Client: The target is a bacterial transcriptional regulator of the XRE family.

Target sequence: MNAQVQIIERDGQPEYAVVPIETYRRLLALAEDMEDIRAYDRAMAEISRGEDEILPAEVAERFLNGATQPLRIWREYRGLTQQKLADATGVGKSYISQIEAGKKQPTVGVLQALSRALAVDMEDLV

Starting binder: MNRTKEKIERRMRGLRYILRQAGITDKEEQLEVAKELAEKEPGDGSSLPELLIKRIEKEIEEQ

Predicted starting complex, target first:
Amino acid sequence: MNAQVQIIERDGQPEYAVVPIETYRRLLALAEDMEDIRAYDRAMAEISRGEDEILPAEVAERFLNGATQPLRIWREYRGLTQQKLADATGVGKSYISQIEAGKKQPTVGVLQALSRALAVDMEDLV
Amino acid sequence: MNRTKEKIERRMRGLRYILRQAGITDKEEQLEVAKELAEKEPGDGSSLPELLIKRIEKEIEEQ
Repeated sequence: MNAQVQIIERDGQPEYAVVPIETYRRLLALAEDMEDIRAYDRAMAEISRGEDEILPAEVAERFLNGATQPLRIWREYRGLTQQKLADATGVGKSYISQIEAGKKQPTVGVLQALSRALAVDMEDLV
Repeated sequence: MNRTKEKIERRMRGLRYILRQAGITDKEEQLEVAKELAEKEPGDGSSLPELLIKRIEKEIEEQ
């Protein structure tokens, strides 16, 4: 691999490398593998620390397709009506409804209250 | 991107990595293994095989 690399310099600094096309393809494949290794390691670390909740496939699909506001997905998954979430947080029911409709952005204080009641982080609701 | 969505995407990528490390590199082969995992896995990460099935089926369909 290394003996077939030619370096092209600009102003005395290496700027480009010329490699055989098969070497280039192997380097790309290795780079992809490293991204996957990091993703695997991070996922395993999160699970071992108890930081992540395991979601049923249908709930996870709702997050993946992006058609439903995260607040609504988490509220329904926790089994709460909008009114019960409002009661638990002091946040107005109509405000919760507007956030879930995508019509309003919650303030930080509101996000803190909602995330505590739903047992998630604020980043999971936005 | 929503953090919950990001975590789900990372886990699917990680499962695919595990399959490649086991020598399962072809999409159709990965699909078959994901189906087996979905049928046999208890609930402790159970959504990942089902999600991966749908992802791979979509990729094959788009070829």

Consultant: Every structure and every effect on binding described here comes from computation, not from measurement.

Client: What does Lys5Ala do, in the binder's first helix?

Consultant: Predicted binding stays about the same, so the starting design remains the parent. Lys5 rests against the target's Phe63 and Leu64 and hydrogen-bonds to the Leu64 backbone. Alanine keeps only the Phe63 contact, which suggests the long side chain is dispensable.

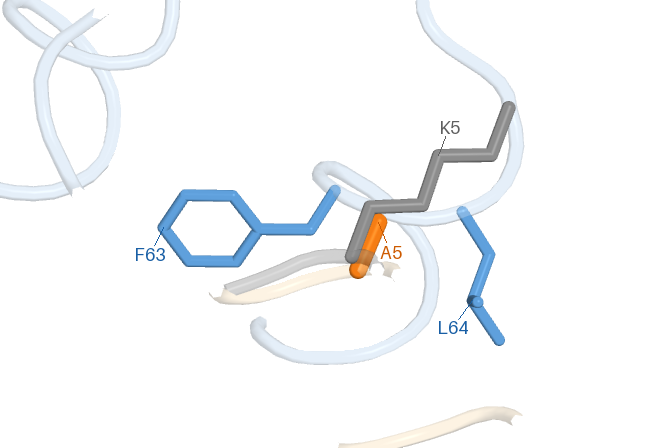
Lys5Ala beside the target's Phe63 and Leu64, with the old side chain gray, the new one orange and target residues blue. Here and below, any dashes link polar atoms that lie close in one sampled model; the text counts only contacts that most of the models share.

Client: And Leu51Ile, in the third helix?

Consultant: That is predicted to weaken binding. Leu51 lies against the target's Ala60, Glu61 and Leu64, whereas isoleucine reaches only Ala60. The binder's Met12 also loses Leu64. The two side chains are equally hydrophobic, so shape is the likely problem.

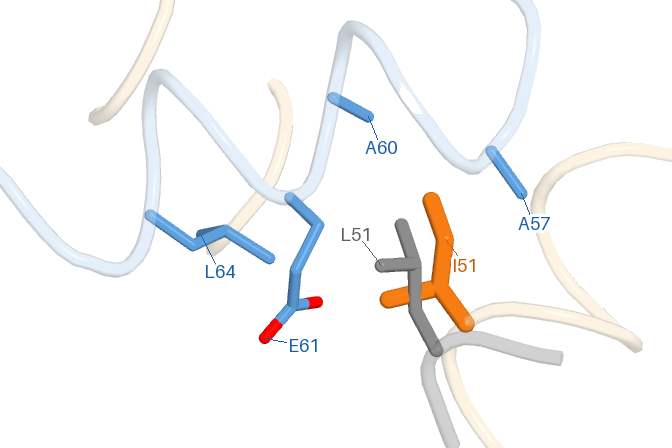
Leu51Ile with the target's Ala57, Ala60, Glu61 and Leu64.

Client: How does Arg3Lys fare?

Consultant: No real change in binding is predicted. Arg3, at the start of the first helix, forms salt bridges with the target's Asp121, Glu123 and Asp124. Lysine keeps the Asp121 bridge and a backbone hydrogen bond with Glu123, and still touches Asp124. The full set of bridges appears unnecessary.

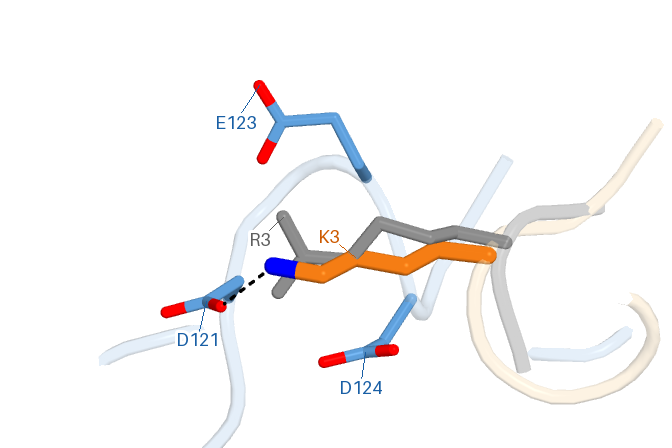
Arg3Lys with the target's Asp121, Glu123 and Asp124.

Client: What about Arg10Tyr?

Consultant: The design is expected to bind much like the parent. Both side chains reach from the first helix to the target's Ala39 and Arg42. Tyrosine gives up a salt bridge with the target's Glu46 but also removes a positive charge from beside Arg42, and those effects may cancel.

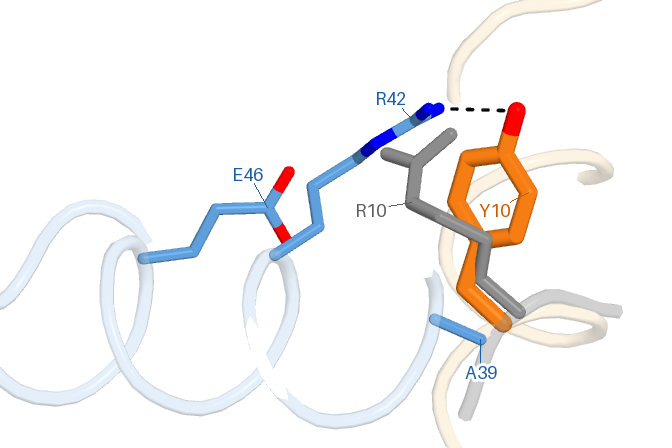
Arg10Tyr with the target's Ala39, Arg42 and Glu46.

Client: What happens with Asn2Ile, in the binder's opening loop?

Consultant: Binding is predicted to weaken. Asn2 touches the target's Pro70 and hydrogen-bonds to the backbone of Asp124 and Val126. An isoleucine side chain cannot make those bonds, and it only grazes Glu123 and Asp124. The binder shifts, and its Arg3 lets go of Asp121. The polar amide probably holds this end in place.

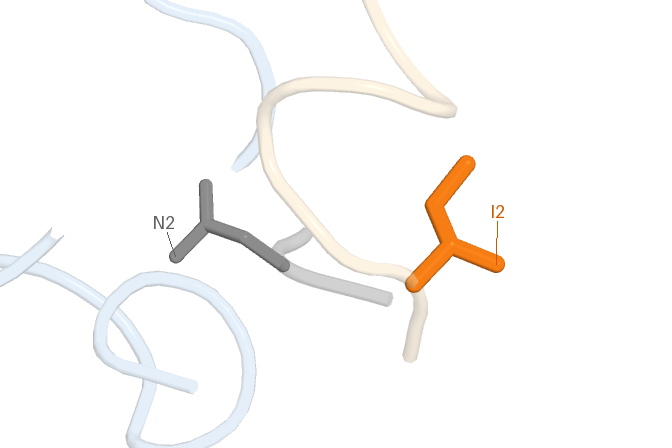
Asn2Ile, with the old binder laid onto the new pose and no target residue close enough to draw.

Client: And Arg3Tyr?

Consultant: Here the prediction is weaker binding. Tyrosine touches the target's Glu123, but the salt bridges disappear and the backbone hydrogen bond moves from Glu123 to Val126. The binder's Asn2 also loses its hold on Pro70, Asp124 and Val126. The bulky ring may be dislodging that neighbor.

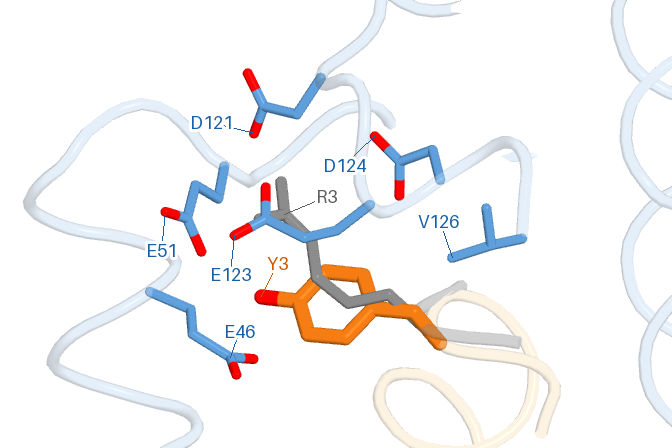
Arg3Tyr with target residues including Asp121, Glu123, Asp124 and Val126.

Client: What does Ser47Phe do, in the third helix?

Consultant: It leaves predicted binding essentially unchanged. Ser47 hydrogen-bonds to the backbone of the target's Leu55 and touches Pro56 and Ala57. Phenylalanine loses the bond but lies against those same residues, so nonpolar contact may make up the difference.

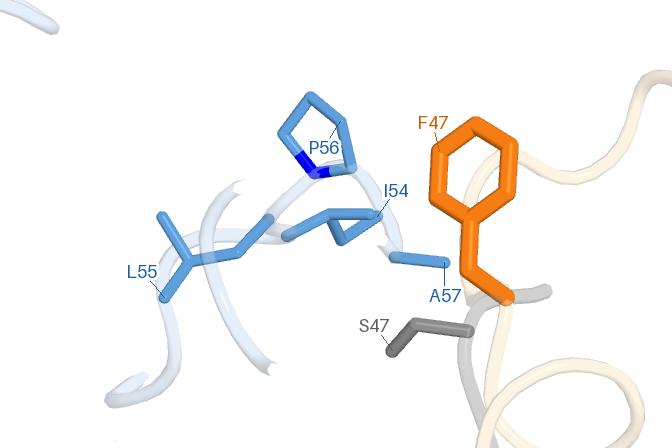
Ser47Phe with the target's Ile54, Leu55, Pro56 and Ala57.

Client: And Ser47Ile?

Consultant: This one is predicted to weaken binding. Isoleucine touches the same target residues as phenylalanine and lacks the same hydrogen bond, so those contacts do not explain the difference. The binder's Leu51 does lose the target's Glu61, perhaps because a side chain that branches near the backbone disturbs how the helix sits.

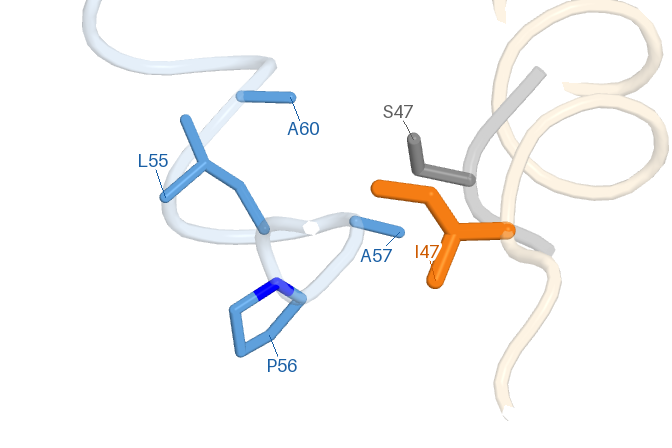
Ser47Ile with the target's Leu55, Pro56, Ala57 and Ala60.

Client: How about Arg3Asn?

Consultant: Binding should hold about level, by the prediction. Asparagine makes no salt bridges, but it hydrogen-bonds to the target's Asp124 and keeps the backbone bond with Glu123. The pose shifts, and the binder's Lys7 loses its bridge to Asp52. Position 3 apparently needs no positive charge: asparagine and lysine both leave Asn2's contacts intact, where tyrosine does not.

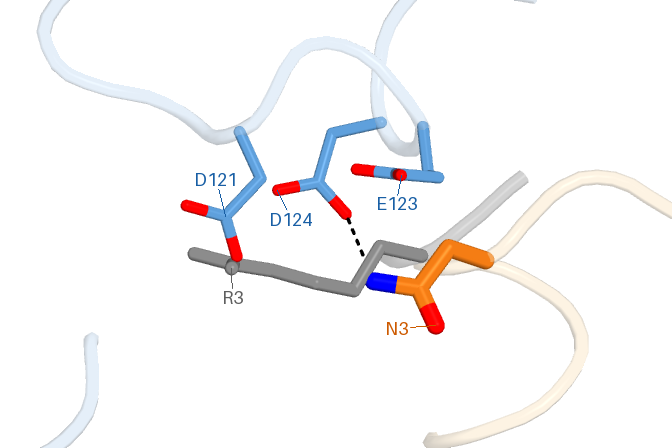
Arg3Asn with the target's Asp121, Glu123 and Asp124.

Client: What comes of Leu51Phe?

Consultant: Weaker binding is expected. The ring keeps the target's Ala60 and Glu61 but touches Ala57 in place of Leu64, and the binder's Lys54 loses its salt bridge with Glu61. Extra hydrophobic bulk seems a poor substitute for leucine's fit.

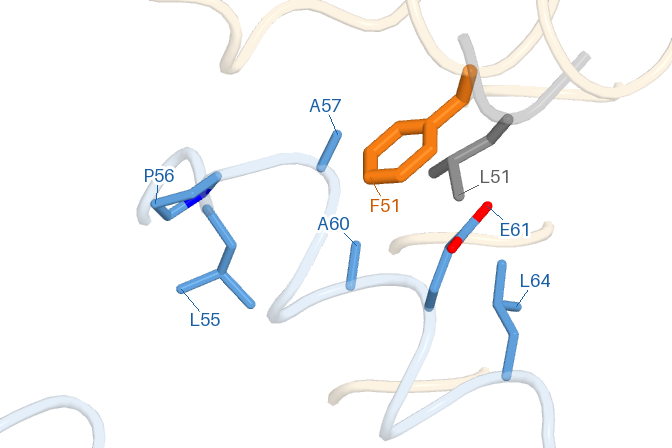
Leu51Phe with target residues including Ala57, Ala60, Glu61 and Leu64.

Client: And Lys54Val, farther along that helix?

Consultant: The edit is predicted to weaken binding. Lys54 lies against the target's Glu61 and pairs with its charge, while the short, neutral valine hardly reaches it. The binder's Lys58 picks up a bridge to Glu61, apparently without making up the loss. The binder's Met12 and Glu50 also lose contact with Leu64 and Ala57, respectively.

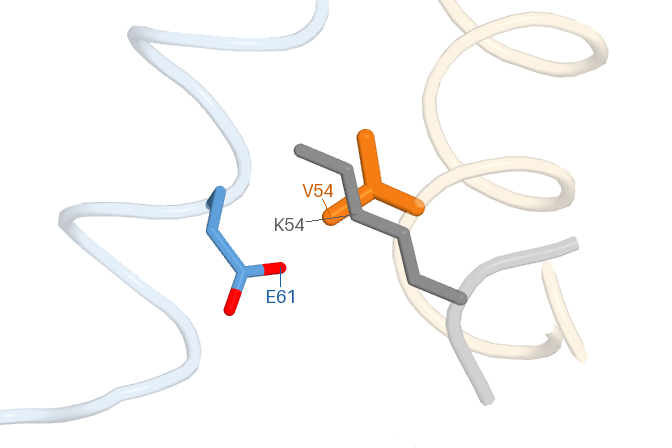
Lys54Val with the target's Glu61.

Client: What about Leu51Lys?

Consultant: Predicted binding weakens sharply. No reliable bound arrangement emerges, so the new contacts are unknown. A plausible reading is that a charge is costly where leucine meets the target's nonpolar Ala60 and Leu64, even with Glu61 nearby. The starting design is still the parent.

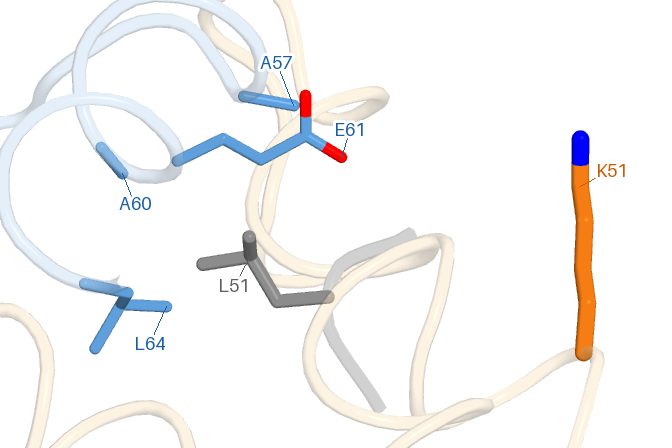
Leu51Lys laid onto the parent's pose, with the target's Ala57, Ala60, Glu61 and Leu64.

Client: What does Tyr17Arg do, in the first helix?

Consultant: It is predicted to strengthen binding, and this design becomes the parent. Tyr17 sits against the target's Asp36, Ile37 and Tyr40. Arginine leaves Tyr40, keeps Ile37 and forms salt bridges with Asp33 and Asp36. The pose shifts, bringing the binder's Arg11 onto Ala43, Leu15 onto Tyr40 and Ile18 onto Ile37. The gain could come from the charge pairing or from reseating the helix.

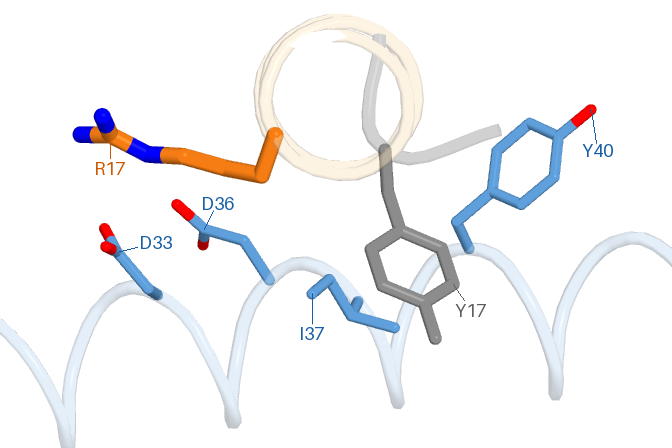
Tyr17Arg with the target's Asp33, Asp36, Ile37 and Tyr40.

Client: And Arg17Ala, on that parent?

Consultant: Binding is predicted to strengthen further, so Ala17 is carried forward. Alanine touches the target's Asp33 and Ile37 and makes no salt bridges, which argues that arginine's charge is not essential. More likely, removing the tyrosine ring lets the helix settle against the target, and a small, helix-favoring residue suits that arrangement best.

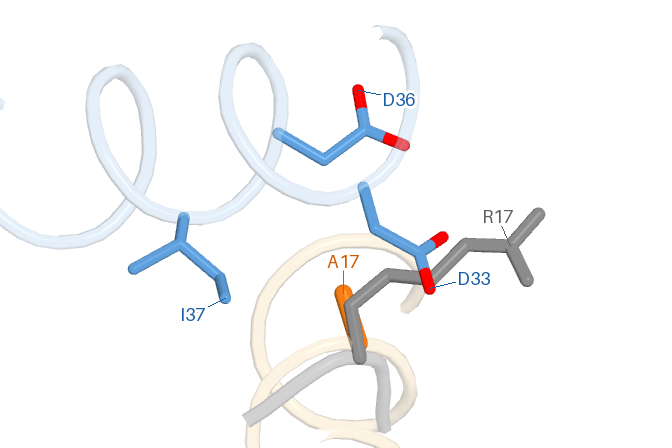
Arg17Ala with the target's Asp33, Asp36 and Ile37.

Client: How does Leu51Tyr fare?

Consultant: It is predicted to weaken binding greatly. In this parent, Leu51 touches the target's Ala57, Ala60 and Glu61. Tyrosine keeps those and adds Leu64, but the binder's Ser47 loses its hydrogen bond to Leu55, and both Ser47 and Glu50 lose Ala57. The large ring may pry the third helix away, so reaching more target residues need not mean a better fit.

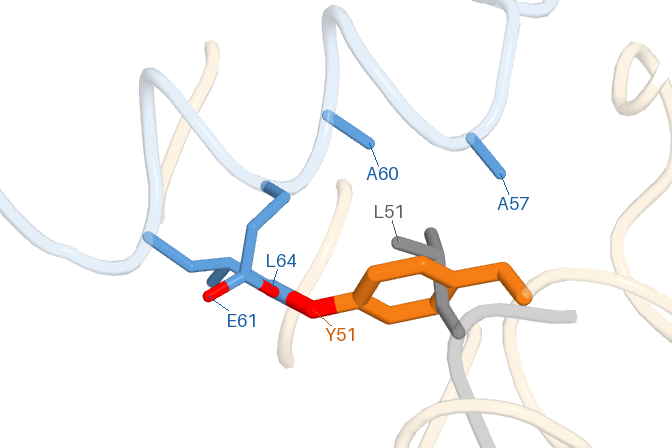
Leu51Tyr with the target's Ala57, Ala60, Glu61 and Leu64.

Client: What about Ser46Ala, in the binder's third helix?

Consultant: Stronger binding is predicted, and the parent now carries Ala46 with Ala17. Neither serine nor alanine makes lasting contact with the target, so the effect looks indirect. Next door, the binder's Ser47 gains a hydrogen bond to the Ala57 backbone. Farther off, its Arg3 gains a salt bridge with Glu123, and its Thr4 a backbone hydrogen bond to Asp124. Alanine favors helices more than serine does and may steady the fold.

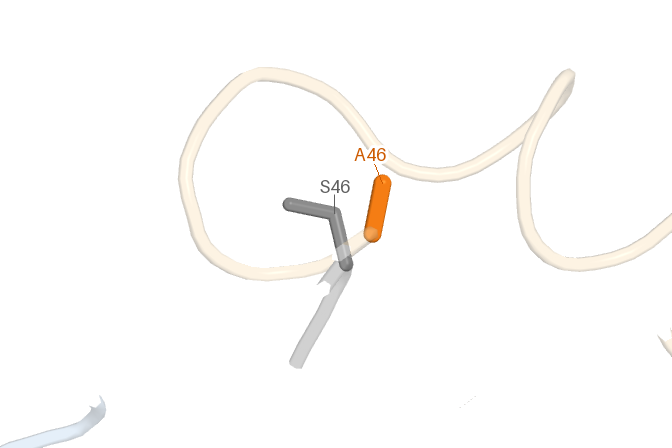
Ser46Ala, with no target residue close enough to draw.

Client: And Glu9Ile, in the first helix?

Consultant: Predicted binding barely moves, and the parent stays. Glutamate and isoleucine both touch the target's Leu64, so the more hydrophobic side chain finds no new partner. The Arg3 bridge to the target's Glu123 and the Thr4 backbone bond to Asp124 drop out, suggesting that neither is decisive.

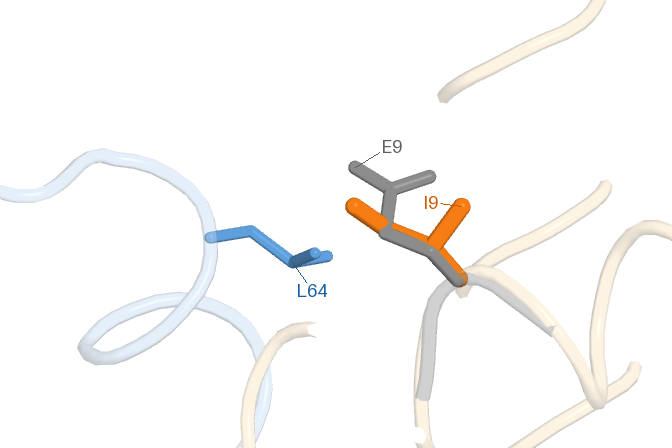
Glu9Ile with the target's Leu64.

Client: What does Thr4Lys do?

Consultant: A large loss of binding is predicted. Thr4, early in the first helix, nestles against the target's Phe63 and Trp74 and hydrogen-bonds to Trp74 and Asp124. Lysine keeps the aromatic contacts and forms salt bridges with Asp52 and Asp124, but loses threonine's hydrogen bonds. The binder's Asn2 also loses its bonds to the Asp124 and Val126 backbone. The site seems to need a compact polar side chain more than added charge pairs.

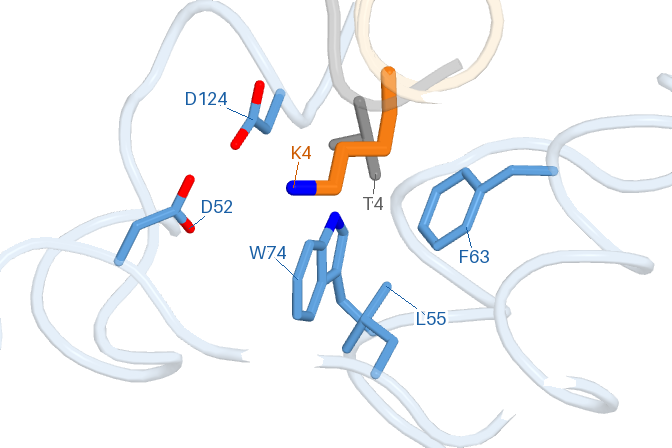
Thr4Lys with the target's Asp52, Leu55, Phe63, Trp74 and Asp124.

Client: And Ala17Tyr?

Consultant: Restoring the tyrosine is predicted to weaken binding markedly. The ring touches the target's Asp36 and Ile37, where alanine meets Asp33 and Ile37. The binder's Arg11 loses Ala43 and its Ile18 loses Ile37, undoing contacts that appear when tyrosine is first replaced. Although the binder's Arg10 gains a salt bridge with Glu46, the result supports the idea that the ring obstructs the helix's better seating.

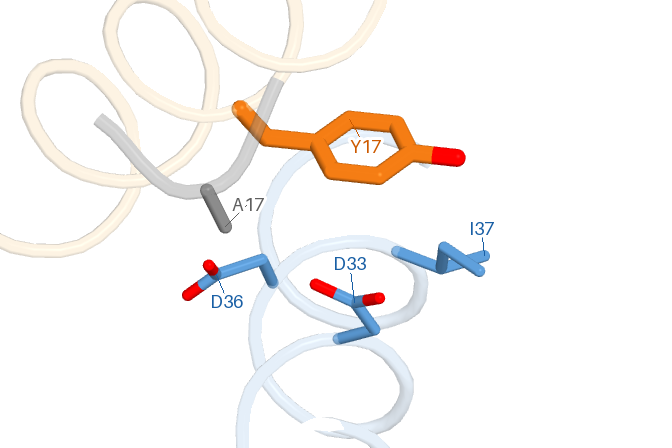
Ala17Tyr with the target's Asp33, Asp36 and Ile37.

Client: Which design is best overall?

Consultant: The one with Tyr17Ala + Ser46Ala. It is predicted to bind far more strongly than the starting design, and its interface is modelled with confidence.

Final binder: MNRTKEKIERRMRGLRAILRQAGITDKEEQLEVAKELAEKEPGDGASLPELLIKRIEKEIEEQ

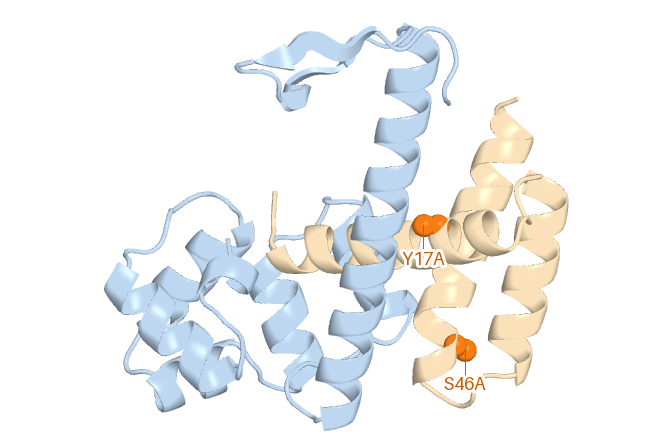
The whole final complex, with the target pale blue, the binder pale orange and the side chains of Tyr17Ala + Ser46Ala as orange spheres.

Client: So what does this target want from a binder?

Consultant: The predictions favor compact polar residues near the binder's N-terminus: Asn2 bonding to the backbone of the target's Asp124 and Val126, and Thr4 fitting against Phe63, Trp74 and Asp124. Along the first helix, they favor a small residue at 17, with alanine ahead of arginine and tyrosine, probably so that Arg11 and Ile18 can reach the target's Ala43 and Ile37. The binder's Ile8 and Met12 also cover the target's Leu64, though no edit tests them.

In the third helix, they favor leucine at 51 against the target's Ala57, Ala60 and Glu61, lysine at 54 to pair with Glu61, and alanine at 46, off the interface. Serine or phenylalanine serves at 47. Binder positions 5, 9 and 10 tolerate the edits tried, and position 3 accepts arginine, lysine or asparagine.

They disfavor isoleucine at 2 or 47, tyrosine at 3 or 17, lysine at 4, valine at 54, and every replacement tried at 51, especially lysine and tyrosine. Despite the many acidic residues on this target, the predictions appear to reward close fit more than extra salt bridges.